Side-chain substitutions in a minibinder against a Lysobacter LTD domain-containing protein

The target was an LTD domain-containing protein from Lysobacter bugurensis, possibly a single domain of it: MIFAAVLALASLSAHAAHPVTPSTTFVEFQPARIGTESKWKAVTFKNNTNAPIDLYGVSWDGPYDVDYNCDGAEPYVMQVNGTCTLYLQFEARTTEPLGLNTGIVGFRLSTGTIIIDAAGFIYTGKAKAGVDNLLSSLTSLGLPTATIDRLRPPLKTARYYLSDSYTSNDQKACPPLRTFIYRTEQEAIAGRMTDWEAVALEMQARAVLYGLRCSCS

The starting design was a 93-residue helical minibinder: MSPKERLIELLEEFAEEAREVLPLESPDFARILSGGDPDKAIQEAAVSLEQMLRKLRRTGDEDDPRVRRALEIAEEIRAARAEVFEEDMDARR

Backbone model:
Amino acid sequence: MIFAAVLALASLSAHAAHPVTPSTTFVEFQPARIGTESKWKAVTFKNNTNAPIDLYGVSWDGPYDVDYNCDGAEPYVMQVNGTCTLYLQFEARTTEPLGLNTGIVGFRLSTGTIIIDAAGFIYTGKAKAGVDNLLSSLTSLGLPTATIDRLRPPLKTARYYLSDSYTSNDQKACPPLRTFIYRTEQEAIAGRMTDWEAVALEMQARAVLYGLRCSCS
Amino acid sequence: MSPKERLIELLEEFAEEAREVLPLESPDFARILSGGDPDKAIQEAAVSLEQMLRKLRRTGDEDDPRVRRALEIAEEIRAARAEVFEEDMDARR
Repeated sequence: MIFAAVLALASLSAHAAHPVTPSTTFVEFQPARIGTESKWKAVTFKNNTNAPIDLYGVSWDGPYDVDYNCDGAEPYVMQVNGTCTLYLQFEARTTEPLGLNTGIVGFRLSTGTIIIDAAGFIYTGKAKAGVDNLLSSLTSLGLPTATIDRLRPPLKTARYYLSDSYTSNDQKACPPLRTFIYRTEQEAIAGRMTDWEAVALEMQARAVLYGLRCSCS
Repeated sequence: MSPKERLIELLEEFAEEAREVLPLESPDFARILSGGDPDKAIQEAAVSLEQMLRKLRRTGDEDDPRVRRALEIAEEIRAARAEVFEEDMDARR
């Protein structure tokens, strides 16, 4: 018993040598107004193994700019206890959809690829234009008439409050926008729209809510 | 089974386990993954996973076997995502 357990632990220890470890696997940015970019954030990597490790490169996808720097000179080899720093910036480009915008970075080592996820949220300060875009999206998705009839009224109510010439009725648009989100979720649960259609509409509505400074309640 | 299909199964398994320990705000990964563009759905599910992991580490009981299992599945998901990422890089060559 003890002899077999010791041998198993020794074997597992040899296979579980200290890898290259990132300081985080997930970088979350503050919400960004459309047309702006974030400050840079850093992820550090350290070679905790007992051997040099080649860095093959860094690849990424999403509305992010990525840069990196390591100890030594290119081509990078992470020496024992050597470090690299990965830098990420969220770019809320005017061509990106409102709401959640995800990124993925592959830190590609000879020992395997380490994934870093990024999340950024794009909001708009132009609430009425955002609601008008939601109304257009609703009719362009090819949804059943009954589904459109359930979802359109709260958007029209929100637009009414955003069109009012009185001093700031804009936050009166918050409850109808929350109603729209709730009803969109119900249509997806019922199978009358796809989940990706529902998420897309909800993210646009949440981007408008954020710009209006609506409370979460 | 393709690496993406395996990744989708792992995300669904995580959602089932996490629902037991984070019942109030668990996303329905199965519904997210079943619609639209699968690559976009996987990426959004992965971000939801990372947000749920932060909450689970902050509030979860490390001695709870369901918490331990959810964390184990999350590590398998990370490994599978690295495989999918490398296949996508190879396909671009």

The site lay mainly on the target's strands, where Phe26, Ile104 and Ile115 offered nonpolar surface among the charged Glu28, Arg108 and Asp117. The binder's third and fourth helices covered these strands, while its second helix reached a helical part of the target around Asp195 and Trp196. All structures and binding effects described here were computed, not measured, and may be mistaken.

Mutant 1. Changing binder Arg31 to Trp and Phe85 to Tyr made the modelled interaction much weaker than in the starting design. Arg31 had formed a salt bridge with target Asp195 and a hydrogen bond to the backbone of target Ala188, whereas Trp found no steady partner. Tyr85 kept much of the ring's packing and added hydrogen bonds to target Ser59 and Gly106, but binder Arg81 and Ala82 lost packing nearby. Either the lost charge pair or the added hydroxyl could have been responsible.

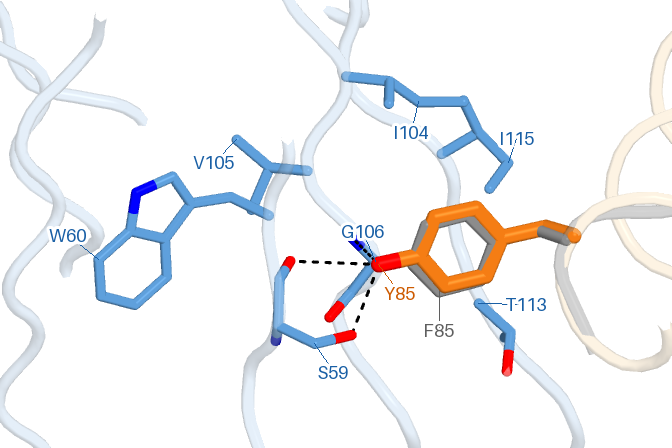
Phe85 to Tyr near target Ser59, Ile104, Gly106 and Ile115, with the old side chain gray, the new one orange and target residues blue. Throughout, dashed lines are the polar contacts of just the one model drawn; some don't hold up in repeat predictions, and the text doesn't count them.

Mutant 2. Substituting binder Arg93 to Asn left predicted affinity about the same. The terminal arginine had sat near the like charge of target Arg108, and Asn made no steady contact. Any repulsion at this chain end was probably mild. A salt bridge also appeared between binder Arg92 and target Asp61, without evident benefit. The starting design remained the best design so far.

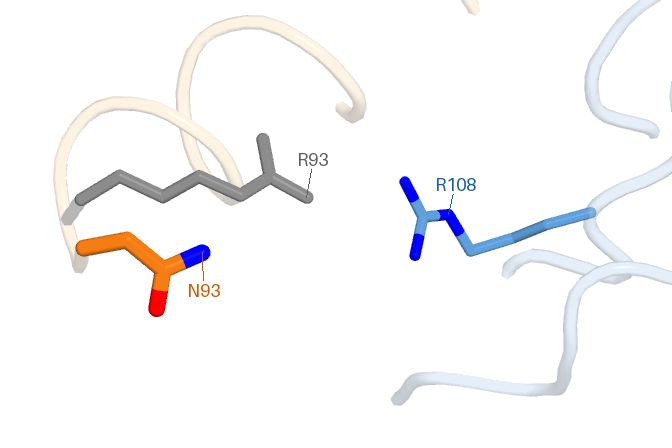
Arg93 to Asn beside target Arg108.

Mutant 3. With binder Gly35 to Val and Arg54 to Lys, the mutant scored below the starting design. Val35 packed against target Asp195 and Trp196, where glycine had only grazed the latter. Lys54 preserved the salt bridge to target Glu28 but gave up arginine's packing and backbone hydrogen bond at target Phe26. Lysine lacks the flat, multiply hydrogen-bonding guanidinium group, which may explain the decline, although the valine could also have strained its loop.

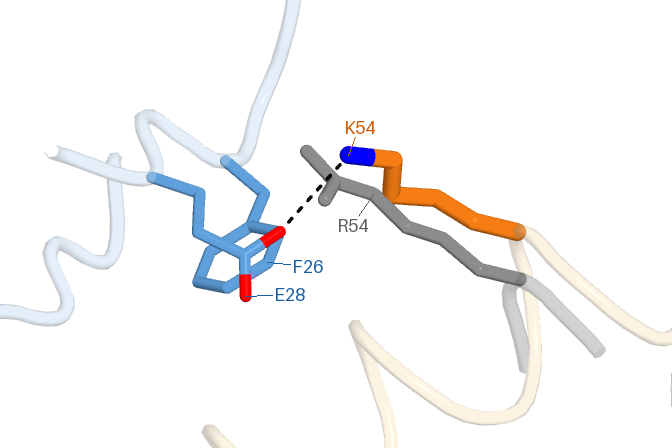
Arg54 to Lys with target Phe26 and Glu28.

Mutant 4. Predicted affinity was far lower for binder Ala46 to Arg. Alanine had made only glancing contact with target Asp117. Arginine formed a salt bridge to it, hydrogen-bonded to target Thr102 and packed on target Ile104. However, binder Gln51 lost its hydrogen bond to target Glu28, and binder Arg81 lost its packing on target Ile115. The long side chain may have crowded the interface, costing more than its new contacts returned.

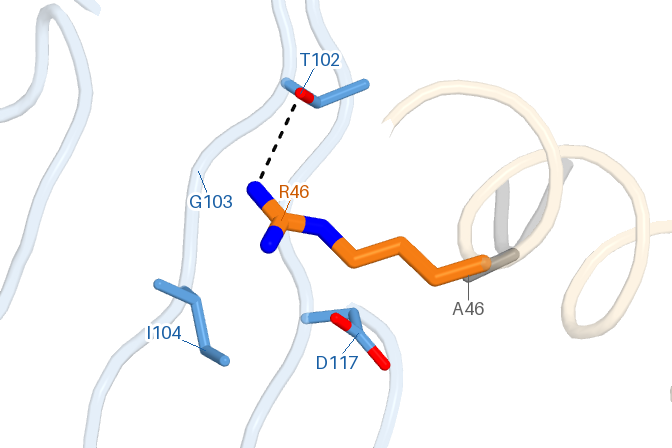
Ala46 to Arg among target Thr102, Ile104 and Asp117.

Mutant 5. The modelled interaction got weaker when binder Arg54 was changed to Tyr. Tyrosine made no steady contact, so both the salt bridge to target Glu28 and the contacts with target Phe26 disappeared, and the binder shifted on the target. Together with mutant 3, this suggested that the position needed both arginine's charge and its ability to lie against Phe26.

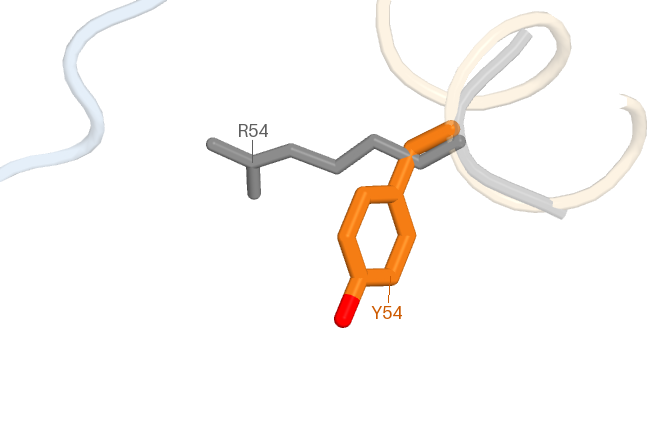
Arg54 to Tyr, with the old binder laid onto the new pose and no target residue near enough to draw.

Mutant 6. Binder Glu50 to Gln raised predicted affinity. Glutamate had packed on target Phe26 but held its negative charge close to target Asp117. Glutamine, similar in size yet neutral and able to donate hydrogen bonds, kept that packing and bonded to Asp117 and to the side chain and backbone of target Thr25. A likely repulsion had thus become an attraction. This mutant became the best design so far.

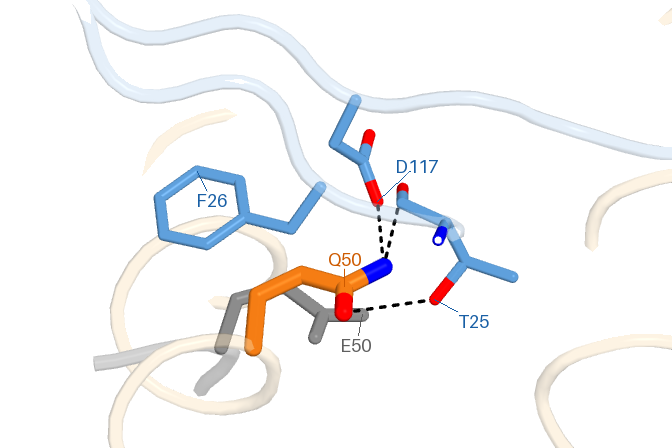
Glu50 to Gln with target Thr25, Phe26 and Asp117.

Mutant 7. The substitutions Leu24 to Lys and Arg58 to Glu gave a binder that scored above mutant 6. Neither position touched the target steadily before or after, so the contacts did not explain the gain. Both substitutions were carried forward alongside Gln50.

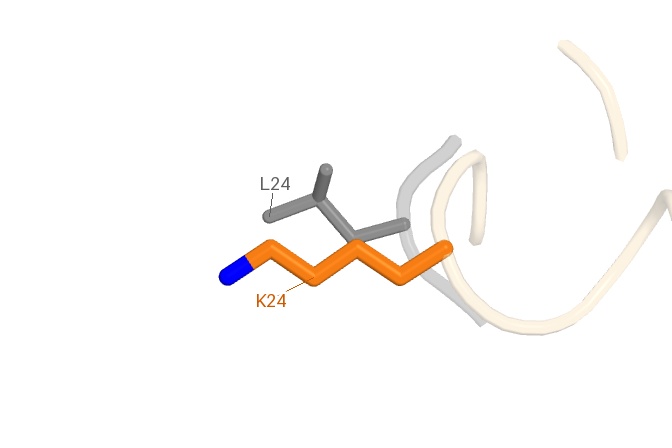
Leu24 to Lys, with the old binder overlaid on the new pose and no target residue close enough to show.

Mutant 8. Binder Arg31 to Lys together with Ile32 to Glu was expected to hurt binding relative to mutant 7. Arg31, which by then only packed against target Asp195, gave way to a lysine with no steady contact. Ile32 had brushed target Trp196, while Glu32 brought a negative charge to the edge of Asp195. The binder shifted, and its Ser34 lost a hydrogen bond to Asp195. Either substitution might have unsettled this side of the interface.

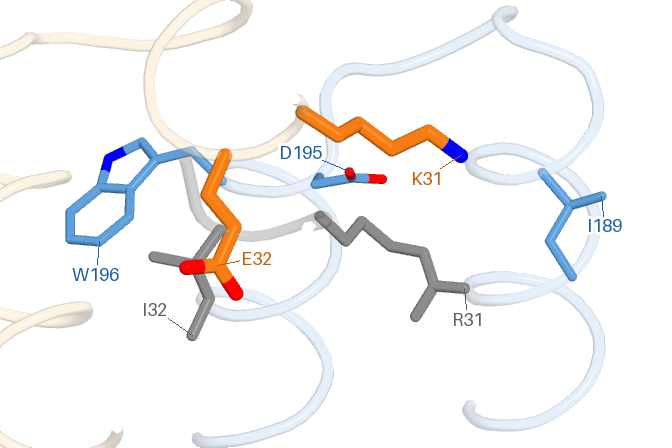
Arg31 to Lys and Ile32 to Glu near target Ile189, Asp195 and Trp196.

Mutant 9. Binder Val47 to Ile scored level with the best design so far. Both branched, nonpolar side chains packed on target Phe26, Thr102 and Ala119, although binder Gln51 lost its hydrogen bond to target Glu28 in the mutant. The patch apparently tolerated an extra carbon without rewarding it, and valine was retained.

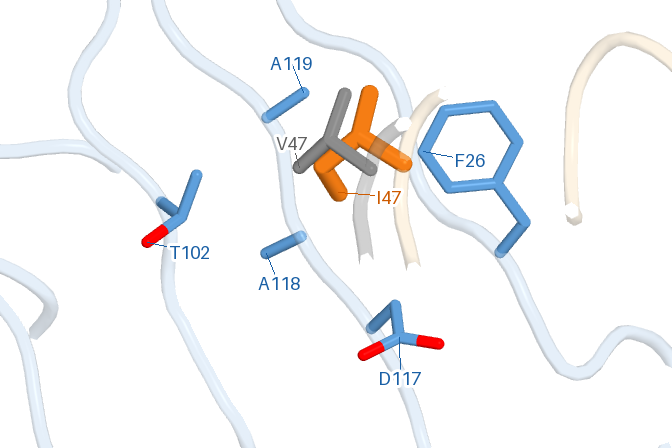
Val47 to Ile against target Phe26, Thr102 and Ala119.

Mutant 10. Predicted affinity hardly changed with binder Glu86 to Asp. The shorter acid kept the salt bridge to target Arg108 and the hydrogen bond to target Thr113, but no longer packed on that threonine. Binder Asp90 also paired with Arg108. The carboxylate seemed to matter more than its reach, and glutamate stayed in place.

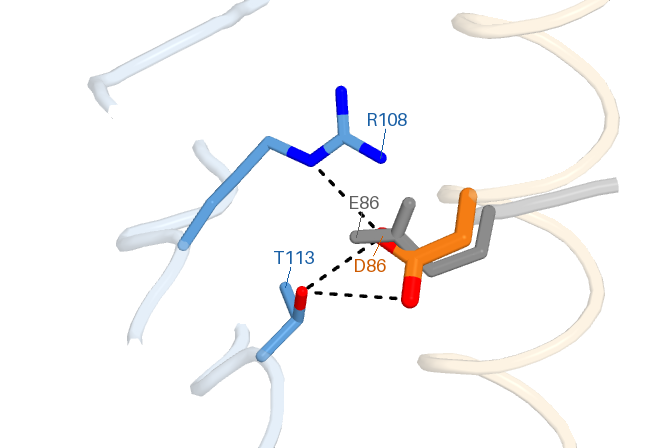
Glu86 to Asp with target Arg108 and Thr113.

Mutant 11. Changing binder Asp28 to Lys and Arg81 to Gln made the modelled interaction stronger than in mutant 7. Position 28 had no steady target contact in either form. Gln81 still packed on target Ile115 and met target Asp117 with a hydrogen bond in place of a salt bridge. Meanwhile, binder Arg78 gained packing on target Thr25 and Ile115 and a hydrogen bond to the Ile115 backbone. The smaller glutamine may have made room for it, but neither substitution was tested alone. Both entered the best design so far.

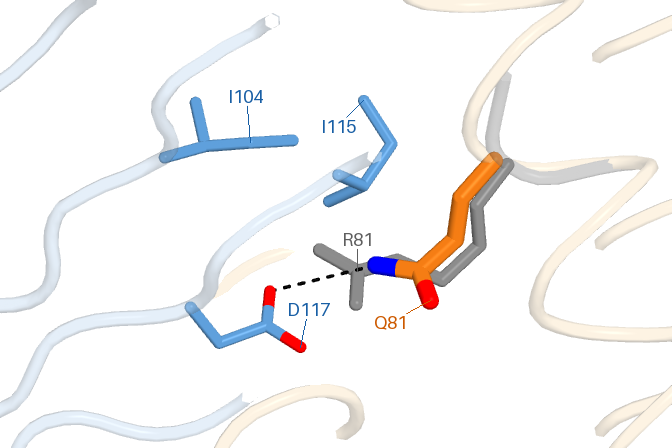
Arg81 to Gln with target Ile104, Ile115 and Asp117.

Mutant 12. A binder carrying Gln51 to Phe and Lys55 to Arg scored below mutant 11. Phe51 packed on target Phe26 and Glu28 but could not provide glutamine's hydrogen bond to Glu28, and position 55 stayed out of steady contact. The binder shifted, with its Val47 losing contact with target Ala119 and its Phe85 with target Trp60.

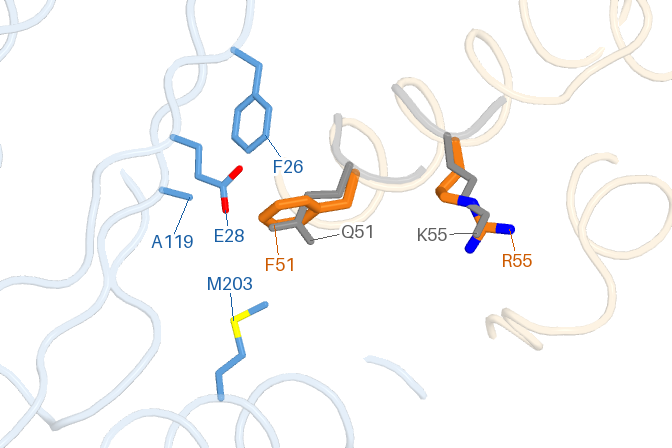
Gln51 to Phe and Lys55 to Arg, with the old binder laid onto the new pose and target Phe26, Glu28, Ala119 and Met203 drawn.

Mutant 13. Binder Phe85 to Tyr combined with Glu86 to Ala lowered predicted affinity. The tyrosine hydrogen-bonded to target Ser59 and the Trp60 backbone but packed less broadly, and alanine abandoned the acid's contacts with target Arg108 and Thr113. As in mutant 1, binder positions 81 and 82 lost packing, hinting that the hydroxyl displaced the fourth helix. Its effect could not be separated from that of the lost salt bridge.

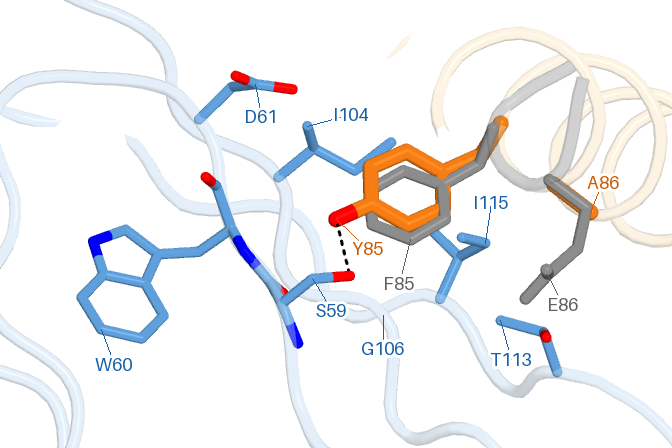
Phe85 to Tyr and Glu86 to Ala near target Ser59, Trp60, Ile104, Thr113 and Ile115.

Mutant 14. On its own, binder Lys55 to Arg left the modelled interaction essentially unchanged. The charge was conserved, and neither side chain engaged the target steadily. This pointed to Phe51 as the likely liability in mutant 12. The substitution was not kept.

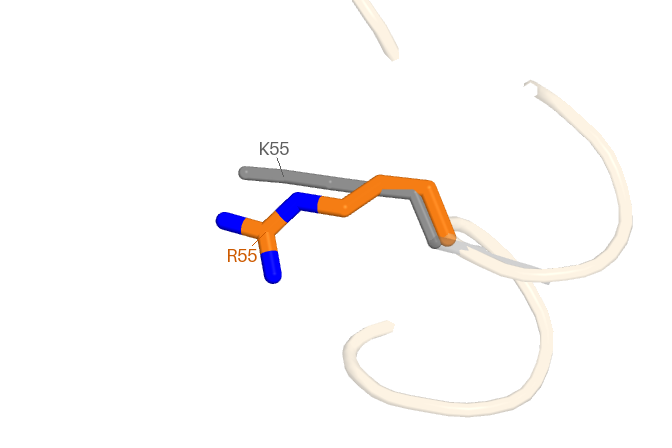
Lys55 to Arg, with no target residue within drawing range.

Mutant 15. Binder Gln51 to Phe alone gave lower predicted affinity than mutant 11, supporting that reading. The ring again replaced the hydrogen bond to target Glu28 with packing, and the contacts with target Ala119 and Trp60 were again lost. Because mutant 9 had shed the same hydrogen bond at no clear cost, the ring's bulk beside an acidic group probably contributed.

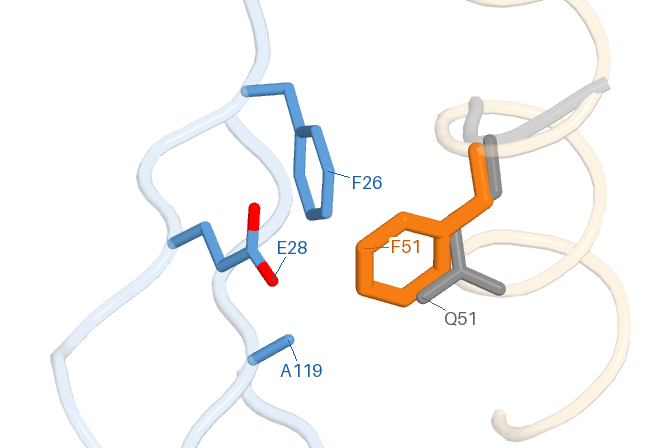
Gln51 to Phe with target Phe26, Glu28 and Ala119.

Mutant 16. Binder Val47 to Ser with Arg92 to Asn scored far below the best design so far. The small, polar serine only skimmed target Phe26, Thr102 and Ala119, and asparagine lost the salt bridge to target Asp61. Binder Gln50 also lost its hydrogen bonds to target Thr25, and new contacts with target Trp196 and Thr102 did not compensate. Since the Asp61 bridge had brought no evident benefit in mutant 2, lost nonpolar packing was the likelier cause, though it was not isolated.

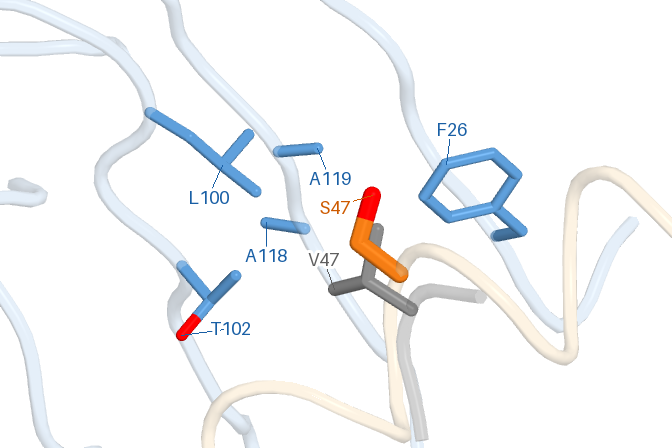
Val47 to Ser facing target Phe26, Leu100, Thr102 and Ala119.

Mutant 11 was the best design overall, combining Leu24 to Lys, Asp28 to Lys, Glu50 to Gln, Arg58 to Glu and Arg81 to Gln. It scored far above the starting design and had a confidently predicted interface.

Its sequence was: MSPKERLIELLEEFAEEAREVLPKESPKFARILSGGDPDKAIQEAAVSLQQMLRKLRETGDEDDPRVRRALEIAEEIRAAQAEVFEEDMDARR

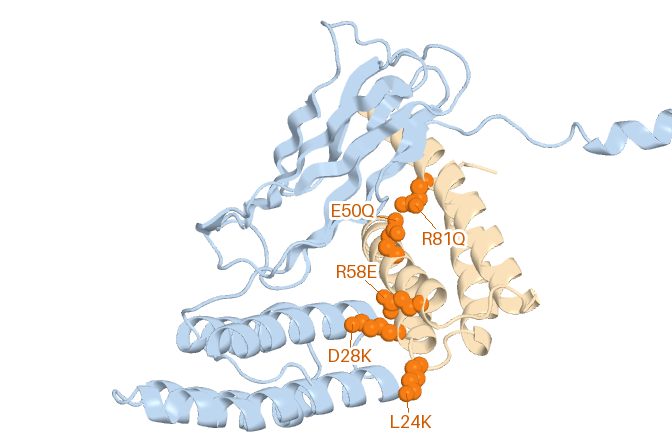
The final complex, with the target pale blue, the binder pale orange and side chains that differ from the start as orange spheres.

The predictions favored an interface built on nonpolar packing at two binder positions: valine or isoleucine at 47 against target Phe26 and Ala119, and phenylalanine at 85 over target Ile104, Gly106 and Ile115. Around target Asp117 they favored neutral hydrogen-bond donors, clearly Gln50 and less certainly Gln81, with binder Arg78 supplying a salt bridge. Binder Gln51 and Arg54 suited target Phe26 and Glu28, and either acid at 86 suited target Arg108. Binder Arg31 against target Asp195 appeared worth keeping, although it was only changed in pairs.

The predictions argued against an acid at binder position 50, a long side chain such as arginine at 46, and aromatic rings at 51 or 54. Serine at 47, tyrosine at 85 and alanine at 86 were suspect on the evidence of paired substitutions. New hydrogen bonds or salt bridges were not enough to raise predicted affinity when neighboring contacts were lost to make them.